# A helical minibinder on the sheet of a cupin domain

The target is the C-terminal cupin domain of a type II phosphomannose isomerase from Aquabacterium, and its partner is a 70-residue minibinder. All structures and binding outcomes here are computed predictions, not laboratory measurements.

Target sequence: MSPTDLPAAAHLDEAEQRPWGSFEVLAERPAIKLKRLDVQPGARLSLQRHRLRHEHWFVIDGLAEVEVDGTPCTLGPGDSINVPLGAWHRLANIGQGPLTLIEIQTGSGLREDDIERAADDYGRHLPGAAS

Starting design: MPPMTRLERLLLKSIEIVREAMRDEGVSDEEIIDILSTAFRALSSRGGPSPEEIVEAIRRVLERLRAARR

Modelled complex:
């Protein structure tokens, strides 16, 4: 939740909450956006894709399972993976503690609503769900 | 030159991504340091490298990249 005097989420100075954990925008330029993701043990993000951006994931701490276009791999601290434009992907925390990950987004459109979900433990892929 | 550390290899990948993404705009080494030291500050928790060590690692990788272009 934001501090008492910073309610808006457009330029985040604290984490935005999600059912799987939280993310925080750390830096933003027209062609790049950097985010910190903190994923709770046992949680996973939706199976999703983006029209306008690549994503580059760097595991800082914890143990991730990452699926890209149906191909799973396991990533620990210091590992990284690239998510190509348009690729279906899903990030899961398969460890016992929190998963911390840096995401660098690159591309022509870095809006948070550039997201299509195919499966979501929290129902956000259904019509009318928020992005 | 000595082999890069694990931290430096991670930072190399991130530096290359930022440079490529910002190729048309141009990006200075100082801006790369600012962006990436902020992003990777999370490494400093639980006994990891200090923020200063992260900045120095970014600088060392940038210096290697300059030397390789000679």

The binder lays two helices across the target's β-strands. On helix 1, Leu10, Lys13, Ser14 and Ile17 gather around target Phe58, with Lys13 also hydrogen-bonded to target Ser80. Further along, binder Val18 and Met22 meet target Ile32, and binder Ala21 rests against target Thr106.

On helix 2, Ile35, Ala39, Phe40 and Leu43 cover a hydrophobic stretch formed by target Ile32, Leu34, Phe58, Ile60 and Ile102. Salt bridges join binder Glu31 to target Arg29 and binder Arg46 to target Asp61. Each trial mutates the template, meaning the best design so far, and is compared with it.

## Trial 1: Lys13→Asn and Glu31→Leu

In the prediction, the Lys13→Asn, Glu31→Leu variant seems to bind less strongly than the template. On helix 1, Asn13 keeps the lysine's contact with target Phe58 and its hydrogen bond to target Ser80. On helix 2, Leu31 only grazes target Arg29, where glutamate forms a salt bridge. The lost charge pair is the likelier cause, although the mutations are not tested separately.

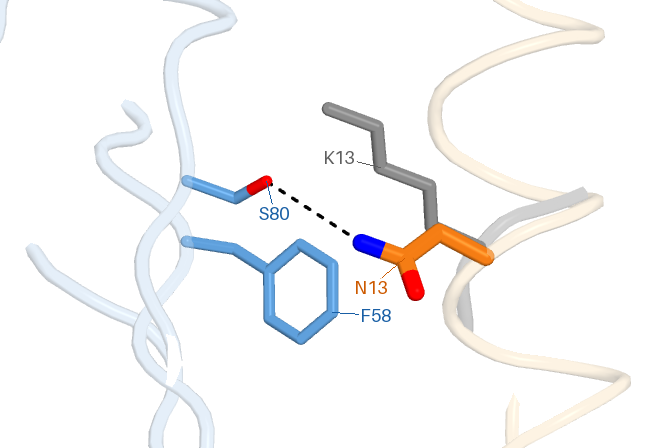
Lys13→Asn beside target Phe58 and Ser80, with the old side chain in gray, the new one in orange and target residues in blue. Throughout, dashed lines are the polar contacts of just the one model drawn; some don't hold up in repeat predictions, and the text doesn't count them.

## Trial 2: Leu10→Val

For Leu10→Val, the predicted call is reduced binding. The valine, on helix 1, still meets target Phe58 and adds target Gly78, but binder Ser14 loses its contact with Phe58. A shorter, β-branched side chain may fit less well around the aromatic ring, and valine is also less favorable in a helix.

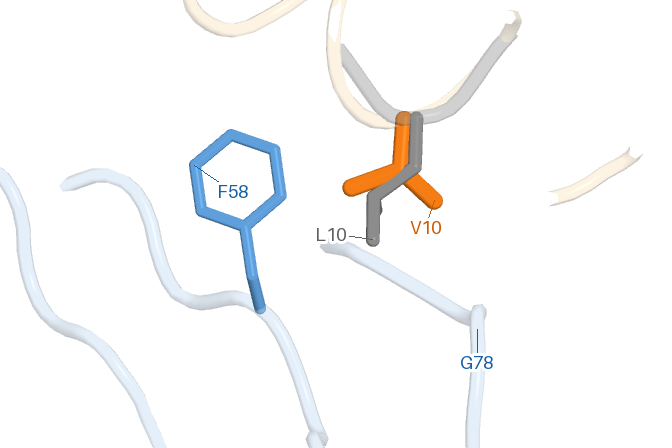
Leu10→Val with target Phe58 and Gly78.

## Trial 3: Glu25→Ile

Glu25→Ile weakens the computed affinity for the target. This binder loop residue goes from brushing target Pro30 and Ala31 to resting against Pro30, while binder Ser14 parts from target Phe58. A new hydrophobic contact at the loop apparently does not repay the disturbance along helix 1.

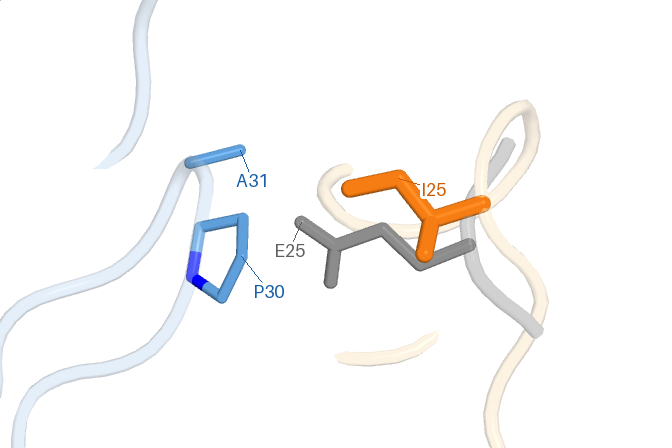
Glu25→Ile with target Pro30 and Ala31.

## Trial 4: Leu10→Val and Ile17→Val

With Leu10→Val and Ile17→Val, the modelled verdict is much worse binding. Val10 again contacts target Phe58 and Gly78. Val17 keeps target His56 but exchanges Phe58 for Ile104, and binder Arg46 gains a hydrogen bond to target Thr100. The loss exceeds that of Leu10→Val alone, suggesting that shortening both helix 1 side chains around the same ring is especially costly.

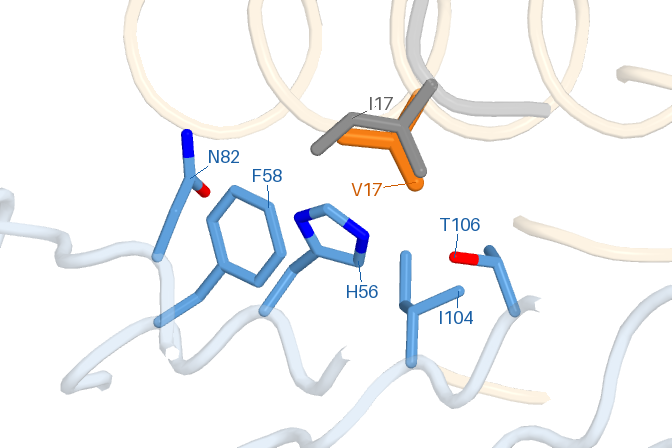
Ile17→Val with target His56, Phe58 and Ile104.

## Trial 5: Arg6→Pro

The Arg6→Pro variant is expected to lose affinity. Arg6, early in helix 1, has no stable partner in this template, and proline only skims target Pro77 and Gly78.

Elsewhere, binder Ala39 and Leu43 gain hydrophobic contacts, but Ser14 and Ile35 lose target Phe58 and Leu34, respectively. The binder's Glu31 salt bridge breaks, and its Arg46 approaches the like charge of target Arg36. These indirect changes may explain the loss.

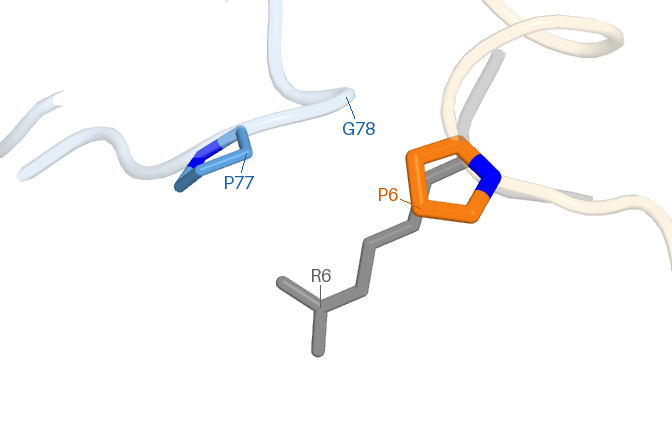
Arg6→Pro near target Pro77 and Gly78, with the old binder laid onto the new pose.

## Trial 6: Ala42→Lys

As modelled, the Ala42→Lys variant appears to bind less strongly than the template. The alanine, on helix 2, lightly touches target Arg36, Ile60 and Thr100. Lysine reaches target Leu26 and makes a backbone hydrogen bond with Arg36. Binder Arg6 and Ala39 gain contacts, while Ser14, Met22 and Ile35 lose some of theirs. A long, positive side chain beside a target arginine may unsettle the existing fit.

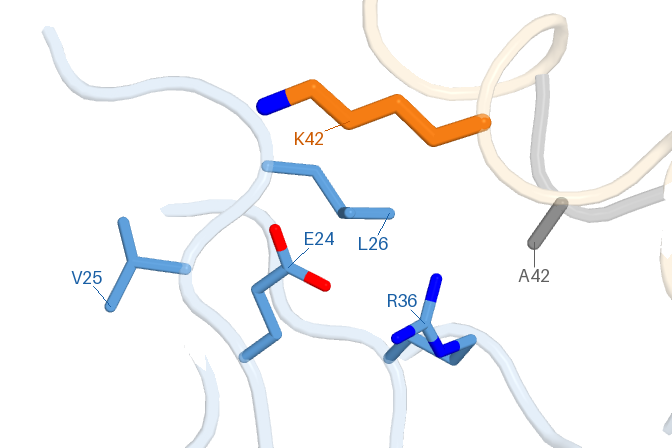
Ala42→Lys near target Leu26 and Arg36, with the old binder laid onto the new pose.

## Trial 7: Ser45→Glu

The prediction for Ser45→Glu is enhanced binding. Serine, at the end of helix 2, has no lasting contact with the target, whereas glutamate has the reach and charge to form a salt bridge with target Arg36. Binder Ala21 also gains target Ile32. The new charge pair probably accounts for the gain, and this variant becomes the template.

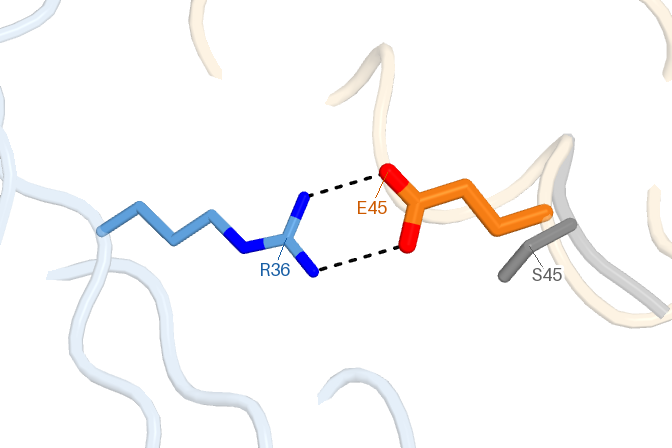
Ser45→Glu with target Arg36.

## Trial 8: Arg6→Pro on the Glu45 template

Here Arg6→Pro leaves predicted affinity about as it is. In this template, Arg6 hydrogen-bonds to the backbone of target Pro77 and pairs with target Asp79. Proline gives up both interactions, so they seem to contribute little. The contrast with trial 5 suggests that a mutation's cost depends on the rest of the binder. The template is retained.

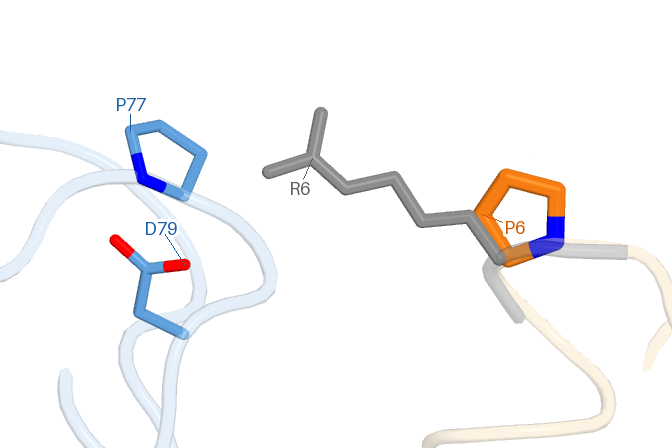
Arg6→Pro with target Pro77 and Asp79.

## Trial 9: Ala42→Gly and Glu45→Ser

The computed verdict on Ala42→Gly with Glu45→Ser is worsened binding. Restoring serine removes the salt bridge to target Arg36, and glycine keeps only a faint contact with target Ile60. Binder Ala21 and Ala39 lose target Ile32 and Leu34, respectively, although Ile35 gains target Ala27. The result agrees with a useful role for Glu45, but glycine may also loosen helix 2.

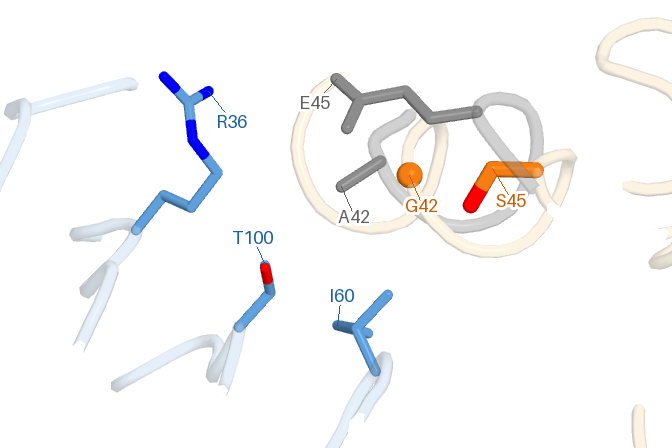
Ala42→Gly and Glu45→Ser with target Arg36, Ile60 and Thr100.

## Trial 10: Arg6→Asn and Arg46→Ala

The Arg6→Asn, Arg46→Ala variant is predicted to keep roughly the template's affinity. Asn6 lets go of target Pro77 and Asp79. Ala46, in the loop after helix 2, still touches target Asp61 but cannot form a salt bridge. Neither arginine seems essential, perhaps because water competes well for these charged groups. The template stays as it is.

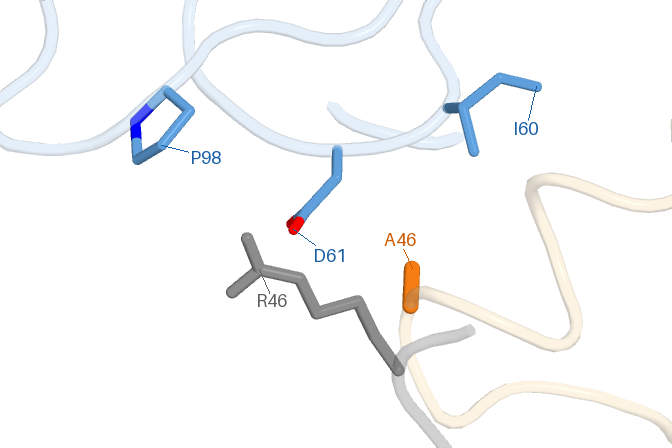
Arg46→Ala with target Ile60, Asp61 and Pro98.

## Trial 11: Arg6→Pro and Arg41→Leu

With Arg6→Pro and Arg41→Leu, the modelled binder seems to hold the target less strongly. Pro6 trades the arginine's polar bonds for glancing contact with target Pro77 and Gly78. Position 41, on helix 2, has no stable target contact before or after.

Nevertheless, the binder shifts, rearranging its hydrophobic contacts and losing the salt bridge to target Arg29. Since Arg6→Pro alone is neutral on this template, Leu41 or the combination is implicated, though local contacts do not show why.

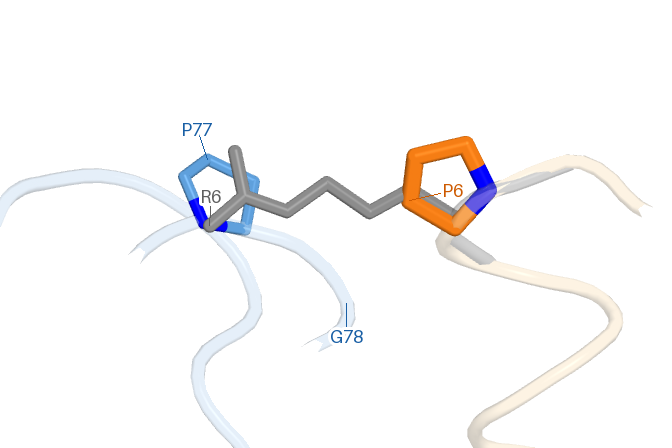
Arg6→Pro beside target Pro77 and Gly78, with the old binder superposed on the new pose.

## Trial 12: Ile17→Ser and Glu31→Tyr

For Ile17→Ser with Glu31→Tyr, the predicted call is reduced binding. Ser17 keeps target His56 and hydrogen-bonds to target Asn82, but leaves Phe58. Tyr31 merely brushes target Arg29, replacing the salt bridge. The binder moves, and despite new contacts elsewhere, its Leu10 and Ser14 also leave target Phe58. Both the lost ring packing and the lost charge pair could contribute.

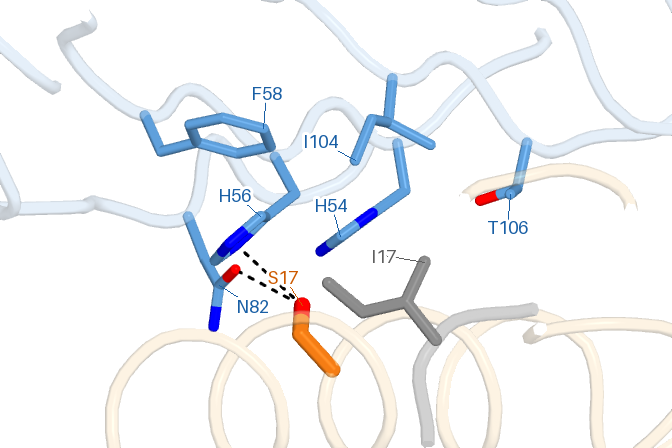
Ile17→Ser with target His56, Phe58 and Asn82.

## Trial 13: Ile17→Val

Ile17→Val leaves the computed affinity essentially unchanged. Valine keeps target His56 and swaps target Phe58 for Ile104, while binder Lys13 loses its hydrogen bond to target Ser80. One hydrophobic contact plausibly substitutes for another. The large loss in trial 4 may therefore depend on Val10 or on the earlier template. The mutation is not carried forward.

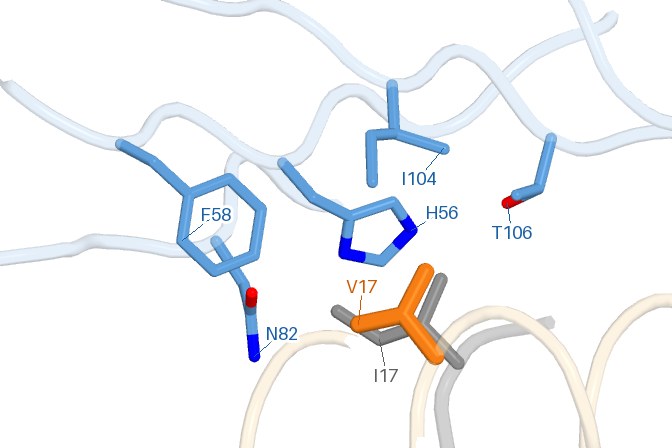
Ile17→Val among target His56, Phe58, Asn82, Ile104 and Thr106.

## Trial 14: Arg46→Lys

The verdict on Arg46→Lys is that predicted binding holds steady. Lysine stays against target Asp61 but, despite its charge, does not reproduce the salt bridge. As in trial 10, that bridge appears dispensable. The template keeps Arg46.

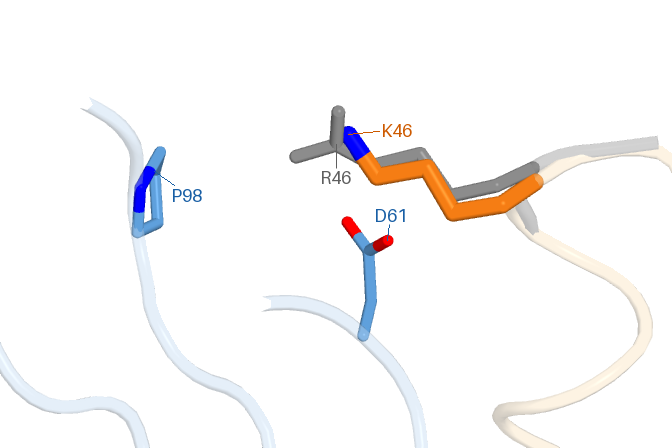
Arg46→Lys with target Asp61 and Pro98.

## Trial 15: Ile17→Val and Ala21→Leu

The Ile17→Val, Ala21→Leu variant is expected to lose a great deal of affinity. Val17 retains target His56 and loses Phe58, this time without gaining Ile104. Leu21 retains target Thr106 but loses Ile32. The binder's Lys13 hydrogen bond disappears, and its Arg46 nears target Arg36. Because Val17 alone is tolerated, the likely problem is leucine's bulk where helix 1 lies close to the sheet, at least in this pairing.

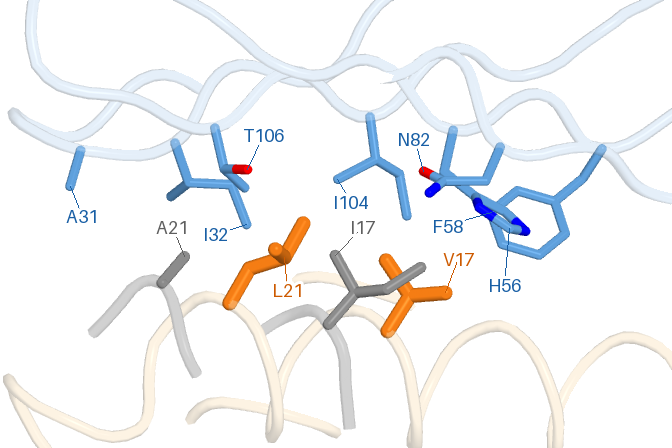
Ile17→Val and Ala21→Leu with target Ile32, His56, Phe58 and Thr106.

## Trial 16: Ala21→Asn and Leu43→Ala

In the prediction, the Ala21→Asn, Leu43→Ala variant appears to bind far less strongly than the template. Asn21 leaves target Ile32 and Thr106 to touch target His54 and hydrogen-bond to Asn82. Ala43, on helix 2, still meets target Ile60 with a smaller side chain.

The binder shifts: its Met22 and Ile35 gain contacts, but Ile17 loses target Phe58, Val18 loses target Ile32, and the Glu31 salt bridge breaks. A larger residue at position 21 may again be responsible, though trimming Leu43 could share the blame.

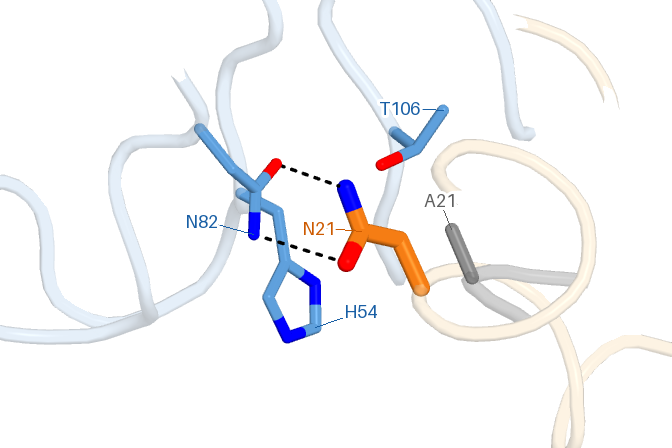
Ala21→Asn near target His54, Asn82 and Thr106, with the old binder laid onto the new pose.

## Trial 17: Lys13→Pro and Thr38→Gly

For Lys13→Pro with Thr38→Gly, the computed call is enhanced binding. Pro13 gives up the hydrogen bond to target Ser80 and only skims that residue and His56. Gly38, on helix 2, drops the threonine's contact with target Leu26.

Helix 1 meanwhile finds new partners. Leu11 meets target Phe58, Ser14 hydrogen-bonds to target His56, and Val18 reaches target Ile104. In exchange, binder Ser14 and Ile17 leave Phe58, and Arg6 loses its bond to the backbone of target Pro77.

Proline and glycine usually destabilize helices, but here smaller side chains or an altered backbone may let the binder settle better on the sheet. Neither mutation can be credited alone, and both are carried forward.

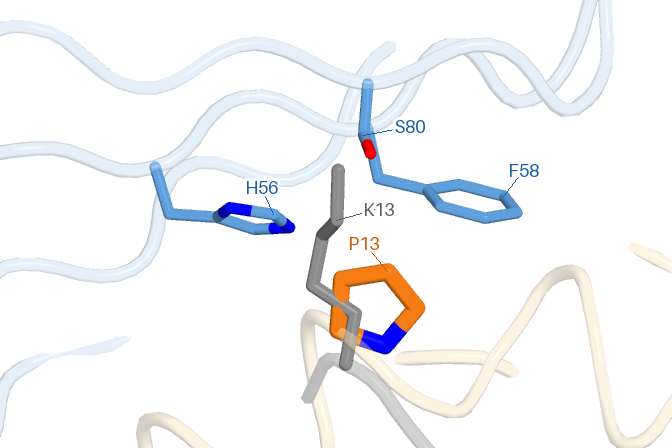
Lys13→Pro with target His56, Phe58 and Ser80.

## The resulting design

The best design overall carries Lys13→Pro, Thr38→Gly and Ser45→Glu. It is predicted to bind better than the starting design, and its interface is modelled with confidence.

Final sequence: MPPMTRLERLLLPSIEIVREAMRDEGVSDEEIIDILSGAFRALSERGGPSPEEIVEAIRRVLERLRAARR

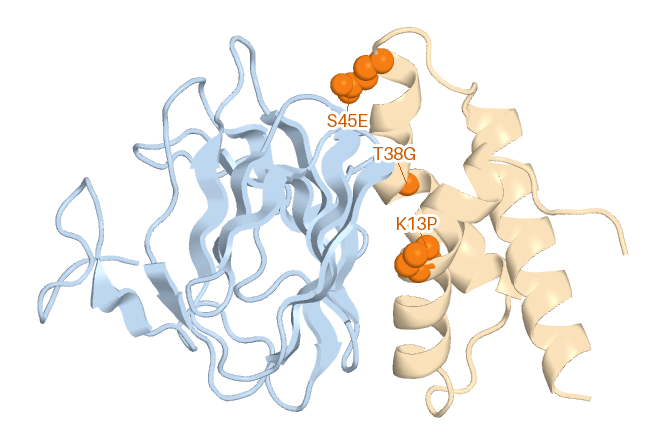
The whole final complex, with the target in pale blue, the binder in pale orange and side chains that differ from the start as orange spheres.

## What this target wants from a binder

The predictions favor hydrophobic coverage of the target's sheet. In the final design, binder Leu11 and Phe40 cover target Phe58, while Ile17 and Val18 meet target His56 and Ile104. Binder Met22 and Ile35 lie over target Ile32, and Leu43 over target Ile60. Leucine is preferred to valine at binder position 10, whereas position 17 can accept valine as a lone change. Alanine is favored at binder positions 21 and 42, although the evidence at 21 comes from paired mutations.

The predictions also favor acidic side chains facing the target's arginines. Binder Glu45 opposite target Arg36 has the most direct support. Binder Glu31 opposite target Arg29 looks worth keeping, though it is never replaced alone. The polar contacts of binder Arg6 and Arg46 appear to matter less, and Pro13 and Gly38 are favored as a pair, with Ser14 then bonding to target His56.

The changes to avoid, on these predictions, are removing either bridging glutamate, enlarging binder position 21, placing lysine at 42 or isoleucine at 25, and shortening positions 10 and 17 together. A new contact should always be weighed against what it displaces elsewhere on the sheet.